Side-chain swaps in a minibinder against 4a-hydroxytetrahydrobiopterin dehydratase

The surface our binder covers is a mostly helical patch on 4a-hydroxytetrahydrobiopterin dehydratase from Pichia sorbitophila. The target's N-terminal stretch and a helix near its C-terminus together present methionines, alanines and branched hydrophobic side chains, interspersed with lysines and glutamates. The binder is a 64-residue miniprotein that lays two helices across this patch.

The target sequence is: MSMNSNKAVREVLGKGAINELLLKLNYNRKNPTWKLVAYENTNKSGCCLESSLKFRNFSRTWDFLNSVAGVAHKAHHHPTIVTTYNQVSITTTTHDADNQVTMLDILLAEAINHEFDLLKEKQT

Our starting binder is: SIQDEIAYAKQLIVELDEVSAEIVGDLRRAGELKEYQKRVADLLPEARKIFQATLNRKLARAAQ

The predicted pose of the binder on its target:
């Protein structure tokens, strides 16, 4: 069974539950960190997890973004990415769960954190 | 019905345990179990605790 098709990871999480999971996800981290953000556009209520990052230069930015693409592809769950030069904004939501946050988003955020750590390790 | 809600809440916990096993298995096959264990091991038990709390509330409602 694919993780993406599992009902538990697609269950909409309440705000309190998300906040508890964010405490674990952000524990002892300077970057990345994630926050719950209300969906800004359209008539529809929703939310996402968002992280904003700044890199040393364009090359380091795209090393990271390429690794994020790999993670998203393997997970069959894809974030929204906005980037300008060395700045990145990443958001994730589960569209077919009414644009709400699920464990798919939490697990994607964790996988992205891992890729960031791997790249930081290589830079040092 | 509350009984249908209870059955669904139980199913979510079963399926979460299946996902947890898959993630651990994937990390083991990749040779990365120790490196990632603290992050995944914290998130999945917390998720399980959340789903269990939901089940417990529904069980308490059914007992009323």
């Amino acid at each position: 069974m694919s993780m993406n098709s599992n009902k538990a990871v697609r269950e909409v999480l309440g705000k309190g539950a998300i906040n508890e999971l964010l405490l674990k996800l952000n524990y002892n981290r300077k970057n990345p960190t994630w926050k719950l953000v209300a969906y800004e556009n359209t008539n529809k209520s929703g939310c996402c997890l968002e992280s904003s990052l700044k890199f040393r230069n364009f090359s380091r930015t795209w090393d990271f973004l390429n690794s994020v693409a790999g993670v998203a592809h393997k997970a069959h769950h894809h974030p929204t990415i906005v980037t300008t030069y060395n700045q990145v904004s990443i958001t994730t939501t589960t569209h077919d769960a009414d644009n709400q946050v699920t464990m798919l988003d939490i697990l994607l955020a964790e996988a992205i954190n891992h890729e960031f750590d791997l790249l930081k390790e290589k830079q040092t | 019905s509350i009984q249908d809600e209870i059955a669904y809440a139980k199913q979510l916990i079963v399926e979460l345990d299946e996902v947890s096993a898959e993630i651990v298995g994937d990390l083991r096959r990749a040779g990365e179990l120790k490196e990632y264990q603290k992050r995944v091991a914290d998130l999945l038990p917390e998720a399980r605790k959340i789903f269990q709390a939901t089940l417990n509330r529904k069980l308490a409602r059914a007992a009323q």

Every structure and every verdict on binding here comes from computation, and none from experiment. Each mutant is built on the current lead, the best design up to that point, and compared with it. Swaps always refer to the binder.

1. It is Ala30→Glu that we evaluate first, and the result is a looser predicted binder than the starting design. Neither side chain at this helix 1 position keeps up a contact with the target, so the interface offers no explanation. We keep alanine.

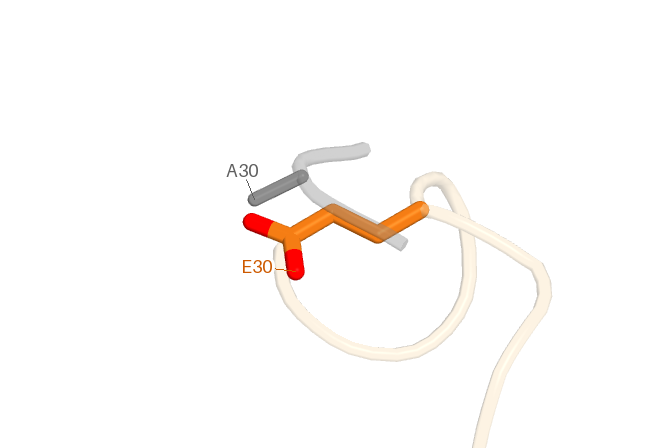
Ala30→Glu, with the old side chain in gray and the new in orange; target residues are blue in these close-ups, though none is near enough here. Only one of the repeated predictions is pictured each time, with dashes for its possible hydrogen bonds; the text goes by what most predictions agree on, which may be fewer bonds.

2. Arg57→Glu: a better binder, by prediction. This helix 2 position engages the target neither before nor after, and elsewhere the binder's Arg39 loses a hydrogen bond to target His114. The contacts do not account for the gain, though a change in overall charge might. This mutant becomes the current lead.

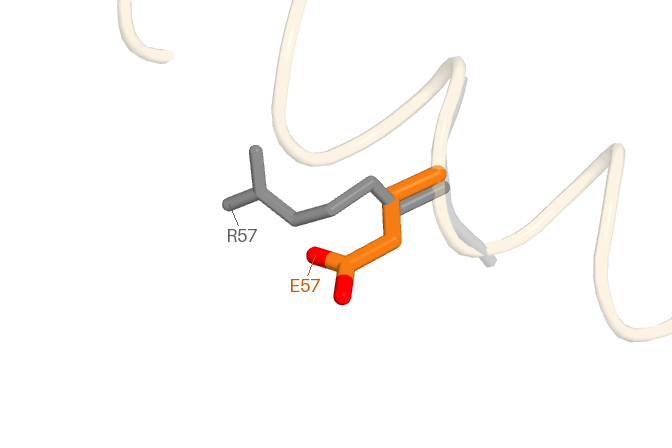
Arg57→Glu, with no target residue close enough to draw.

3. Ile23→Leu greatly weakens predicted binding. Isoleucine, on helix 1, rests against target Met3, and leucine lets that contact go, although the binder's Leu43 picks up target Leu107. The two side chains are isomers, which suggests that shape matters here as well as hydrophobicity.

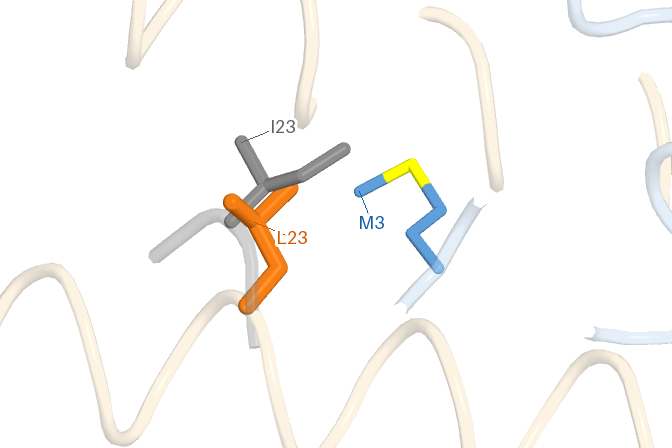
Ile23→Leu beside target Met3.

4. The Asp42→Ala variant shows much poorer computed binding. On helix 2, aspartate and alanine alike only graze target Lys24, so direct contact says little. Perhaps the negative charge attracts that lysine across the gap, which alanine cannot do.

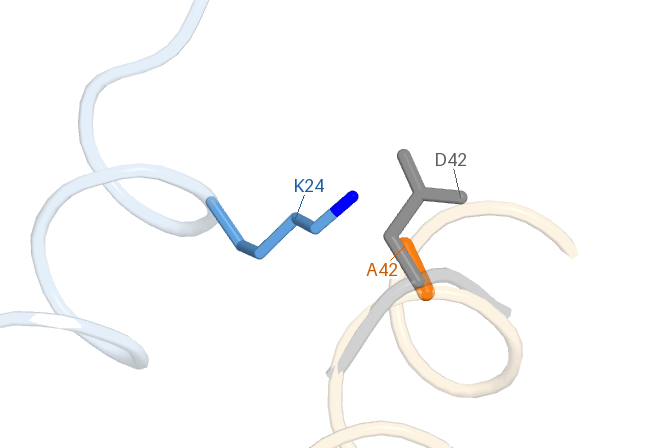
Asp42→Ala with target Lys24.

5. It is Ile50→Leu that comes next, and the modelled binder is far looser than the current lead. Either residue on helix 2 sits against target Ala17 and Leu21. However, the neighbouring Phe51 of the binder comes off target Glu11, while binder Leu44 gains target Leu107. Moving the branch point may disturb the surrounding fit.

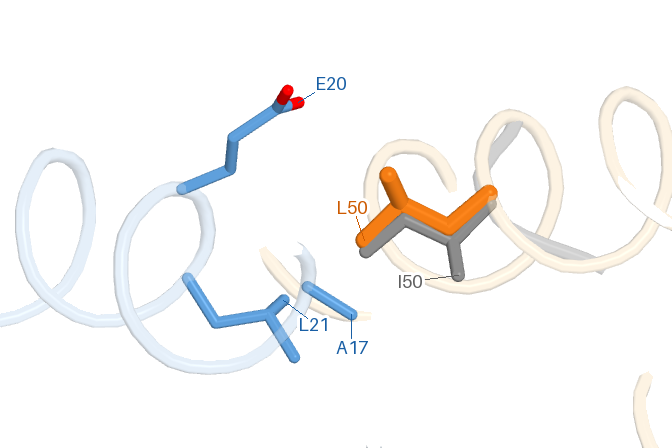
Ile50→Leu among target Ala17, Glu20 and Leu21.

6. Leu43→Lys: a far worse binder in the prediction. Leucine reaches from helix 2 to target Ile106 and Glu110. With lysine, the binder cannot be placed reliably, so we have no new contacts to read. A nearby glutamate might seem inviting, but burying a charge beside an isoleucine probably costs too much.

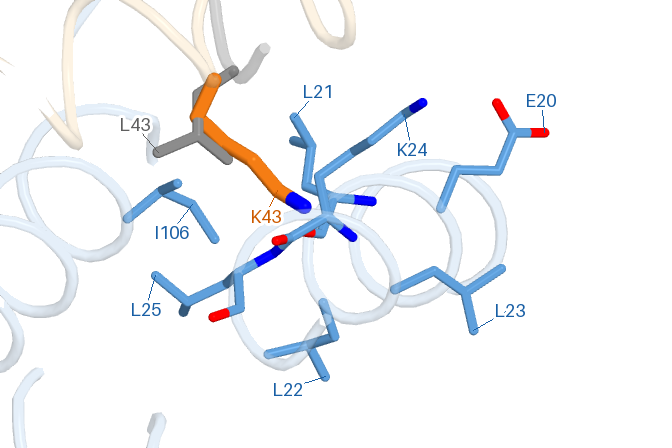
Leu43→Lys, laid onto the earlier design's pose, with target residues including Leu21, Lys24, Leu25 and Ile106.

7. Leu16→Ile sharply weakens modelled binding. Both versions of this helix 1 residue touch target Ala8, and the binder's Glu15 even gains a hydrogen bond to that alanine's backbone. The contacts leave the loss unexplained; one possibility is that a beta-branched side chain sits less comfortably in this stretch of helix.

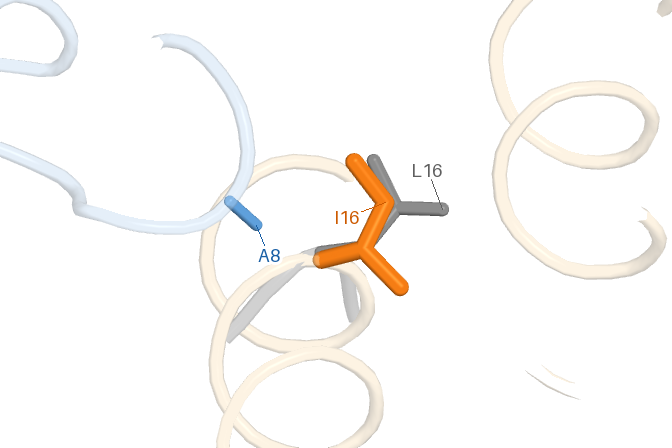
Leu16→Ile next to target Ala8.

8. The Tyr8→His variant shows far poorer predicted binding. Tyrosine, early in helix 1, makes a hydrogen bond to target Glu11, whereas histidine merely brushes that residue. The likely reason is reach, since the smaller ring cannot put a donor where the tyrosine hydroxyl sits.

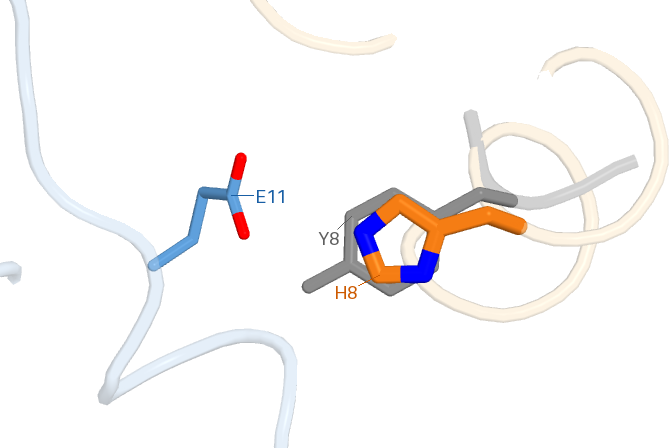
Tyr8→His with target Glu11.

9. It is Asp42→Ser that is being evaluated, and we expect a much looser binder than the current lead. Serine, like aspartate, makes only glancing contact with target Lys24. Since a polar hydroxyl fails as alanine's methyl does, the missing charge is a plausible common cause.

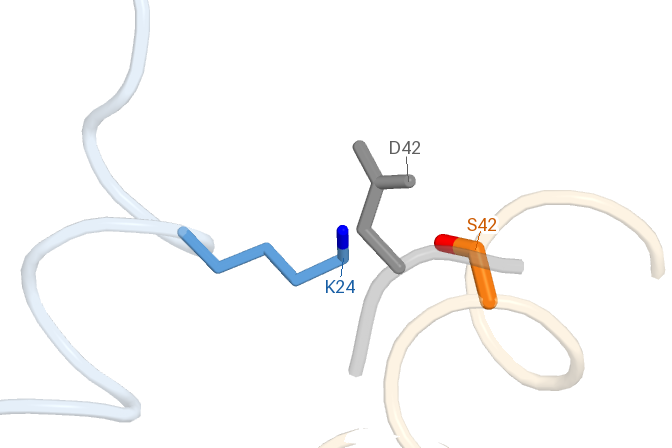
Asp42→Ser beside target Lys24.

10. Phe51→Leu: a much worse computed binder. The phenyl ring on helix 2 lies against target Ala8 and Glu11, and the leucine mutant yields no trustworthy arrangement of the complex. Leucine is still hydrophobic, so I infer that the ring's size or flat face matters.

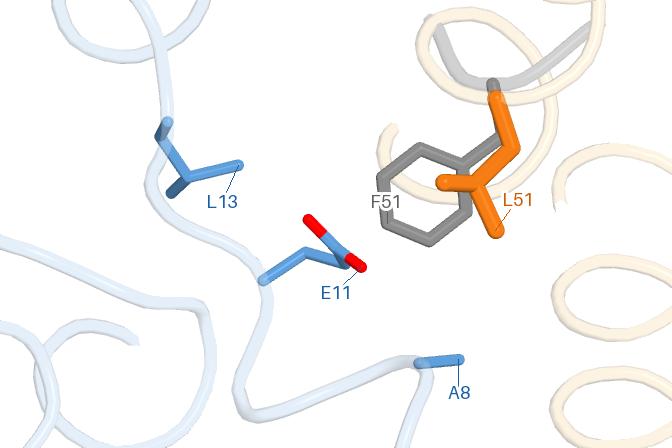
Phe51→Leu with target Ala8, Glu11 and Leu13.

11. Glu15→Lys severely weakens predicted binding. From helix 1, Glu15 hydrogen-bonds through its backbone to target Asn6, bonds to the backbone of target Lys7, and nestles against that lysine. After the swap, the binder's position is uncertain. Reversing the charge plausibly removes a hydrogen-bond acceptor and repels Lys7 at once.

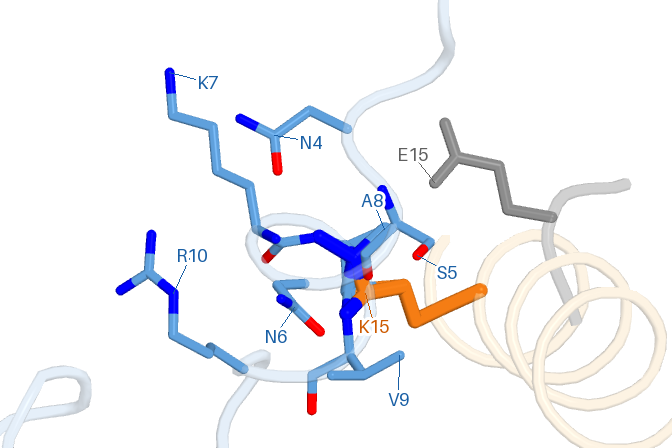
Glu15→Lys alongside the target stretch from Asn4 to Arg10.

12. The Gln11→Arg variant shows poorer binding in the model. Glutamine on helix 1 only skims target Lys7, while arginine brings a positive charge close to it. Repulsion is the natural reading, and the current lead stands.

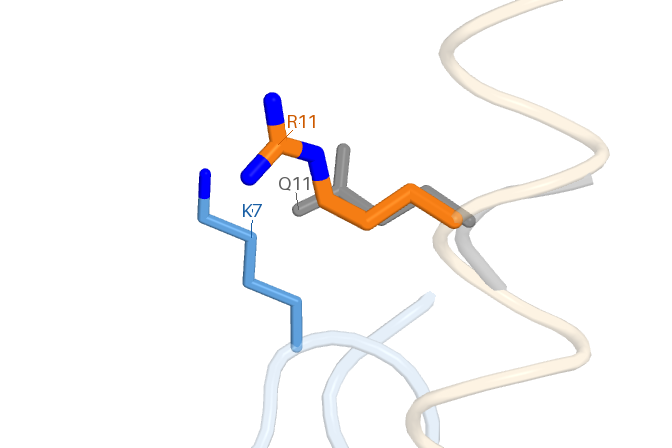
Gln11→Arg near target Lys7.

13. It is Glu46→Ile that we turn to now, and the result is a tighter predicted binder than the current lead. Glutamate on helix 2 leans on target Leu21 and Lys24, but sits near the like charge of target Glu20. Isoleucine fits against all of them, presumably trading repulsion for hydrophobic contact. Elsewhere, binder Asp42 forms a salt bridge with target Lys24, binder Leu43 meets the same lysine, and binder Glu22 reaches target Met1. We carry Ile46 forward with Glu57.

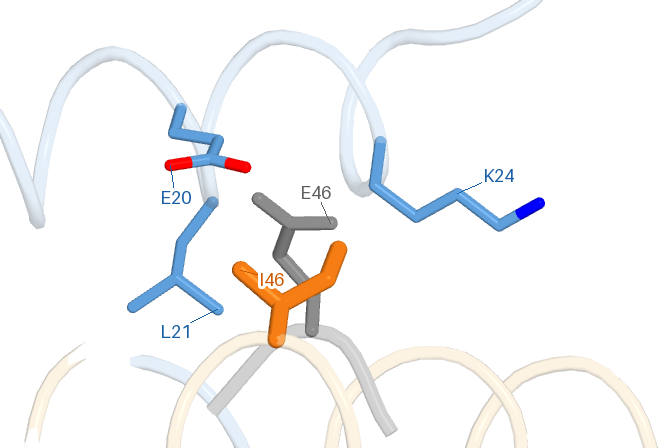
Glu46→Ile among target Glu20, Leu21 and Lys24.

14. Tyr36→Met: a worse binder, as computed. The tyrosine on helix 2 covers target Glu110, Ala111 and His114, while methionine finds no lasting partner. Binder Glu35 now touches His114 but approaches the like charge of Glu110. The binder also loses Leu33's contact with His114, Glu22's with target Met1, and the Asp42 salt bridge. The ring may help seat the whole binder.

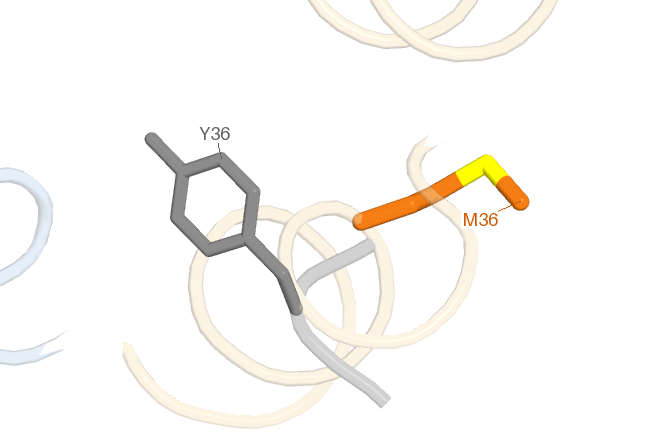
Tyr36→Met, with the old binder laid onto the new pose and no target residue near enough to draw.

15. Ala30→Glu, now in the lead carrying Glu57 and Ile46, greatly weakens expected binding. The position still has no stable partner on the target, yet binder Leu12, Glu22 and Leu33 lose touch with target Ala8, Met1 and His114, respectively. That suggests an indirect effect on how the helices sit.

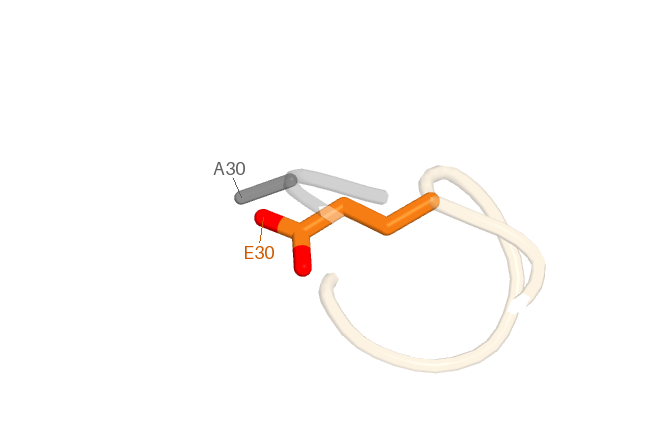
Ala30→Glu, with the old binder superimposed on the new pose and no target residue within drawing range.

16. The Gln11→Glu variant shows essentially unchanged predicted binding. A faint contact with target Lys7 becomes a salt bridge, but such pairs at an interface's edge often gain little, because water competes for both charges. Compared with arginine, the negative charge is at least tolerated. We keep glutamine.

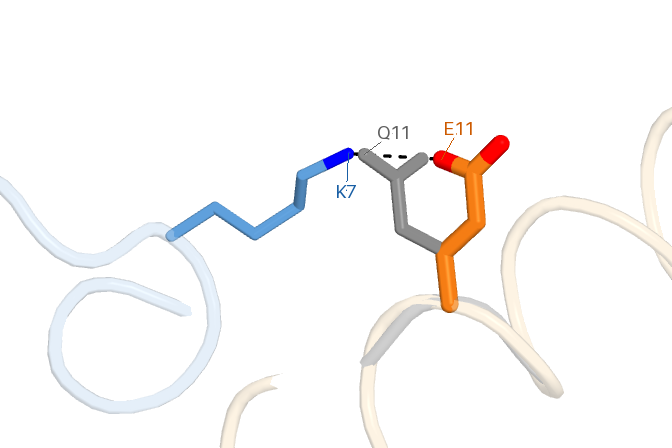
Gln11→Glu near target Lys7.

17. It is Ala47→Val that is under evaluation, and the modelled binder is about as tight as the current lead. On helix 2, alanine touches target Met103, whereas valine touches target Leu21. Binder Leu16 picks up Met103, and binder Leu12 loses target Ala8. These exchanges appear to cancel, and alanine stays.

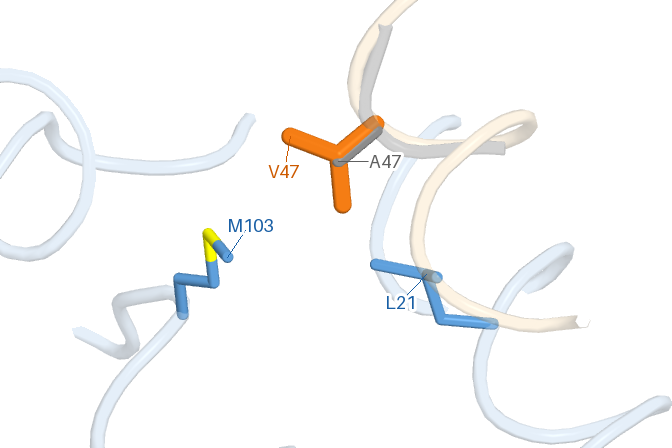
Ala47→Val with target Leu21 and Met103.

18. Phe51→Ile: a far worse predicted binder. The ring that lies on target Ala8 and Glu11 is gone, and no dependable model of the complex emerges. With leucine and isoleucine both falling short, a large aromatic surface looks important here.

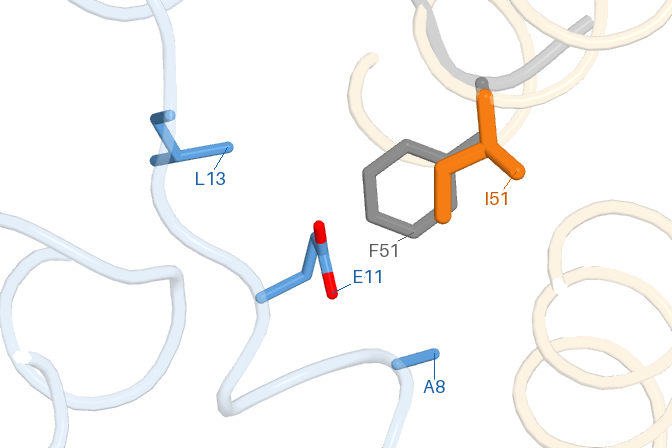
Phe51→Ile with target Ala8, Glu11 and Leu13.

19. Leu12→Glu drastically weakens computed binding. Leucine on helix 1 tucks against target Lys7, Ala8 and Glu11; the mutant's placement is too uncertain to interpret. Glutamate probably sacrifices that nonpolar fit while bringing a negative charge toward the target's Glu11.

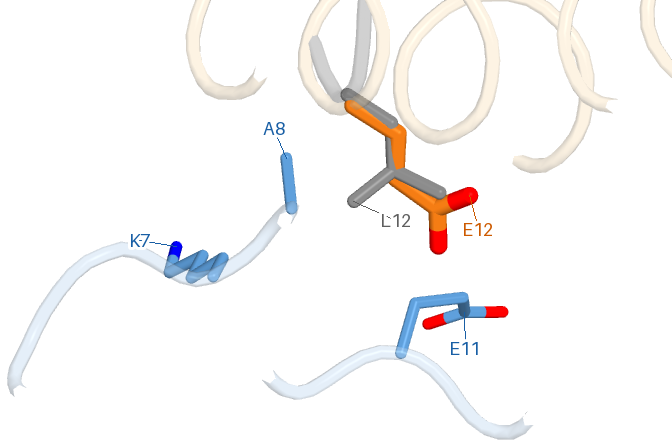
Leu12→Glu, laid onto the earlier design's pose, with target Lys7, Ala8 and Glu11.

The best design overall is Glu46→Ile/Arg57→Glu. It is predicted to bind far better than the starting design, and its interface is modelled with confidence.

Its sequence is: SIQDEIAYAKQLIVELDEVSAEIVGDLRRAGELKEYQKRVADLLPIARKIFQATLNEKLARAAQ

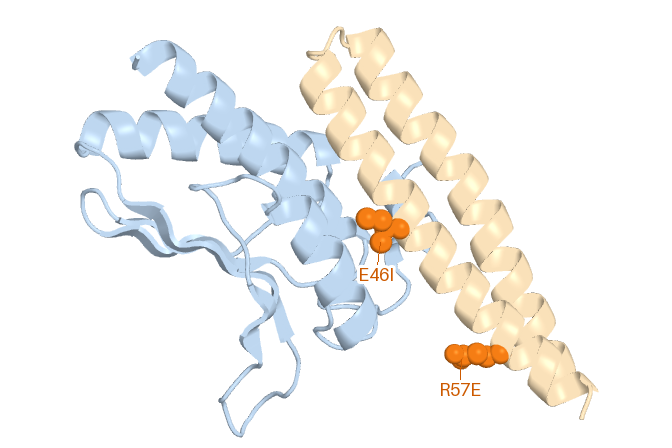
The final complex, with the target in pale blue, the binder in pale orange, and the side chains from Glu46→Ile/Arg57→Glu as orange spheres.

So what does this target want from a binder? Around target Lys7, Ala8 and Glu11, the predictions favor the binder's hydrophobic Leu12 and Leu16, aromatic Phe51, and hydrogen bonds from Tyr8 and Glu15. Nearby, binder Val19, which is never varied, and Ile23 cover target Met3. Along helix 2, they favor nonpolar Leu43, Ile46 and Ile50 against the target helix bearing Ala17, Leu21 and Lys24, with alanine or valine at binder position 47, and Tyr36 over target Ala111 and His114.

At the margins, the predictions favor the binder's acidic Asp42 beside target Lys24. Binder Arg39 and Lys49 form salt bridges with target Glu110 and Glu20, though no swap tests their worth. Away from direct contact, Ala30 and Glu57 are preferred, for reasons that remain unclear.

The predictions argue against putting charges at binder positions 12 and 43, setting positive side chains by target Lys7 or a negative one by target Glu20, and shrinking or removing the interface's aromatic rings. They also warn against treating leucine and isoleucine as interchangeable: at binder positions 16, 23 and 50, that small change of shape carries a large predicted cost.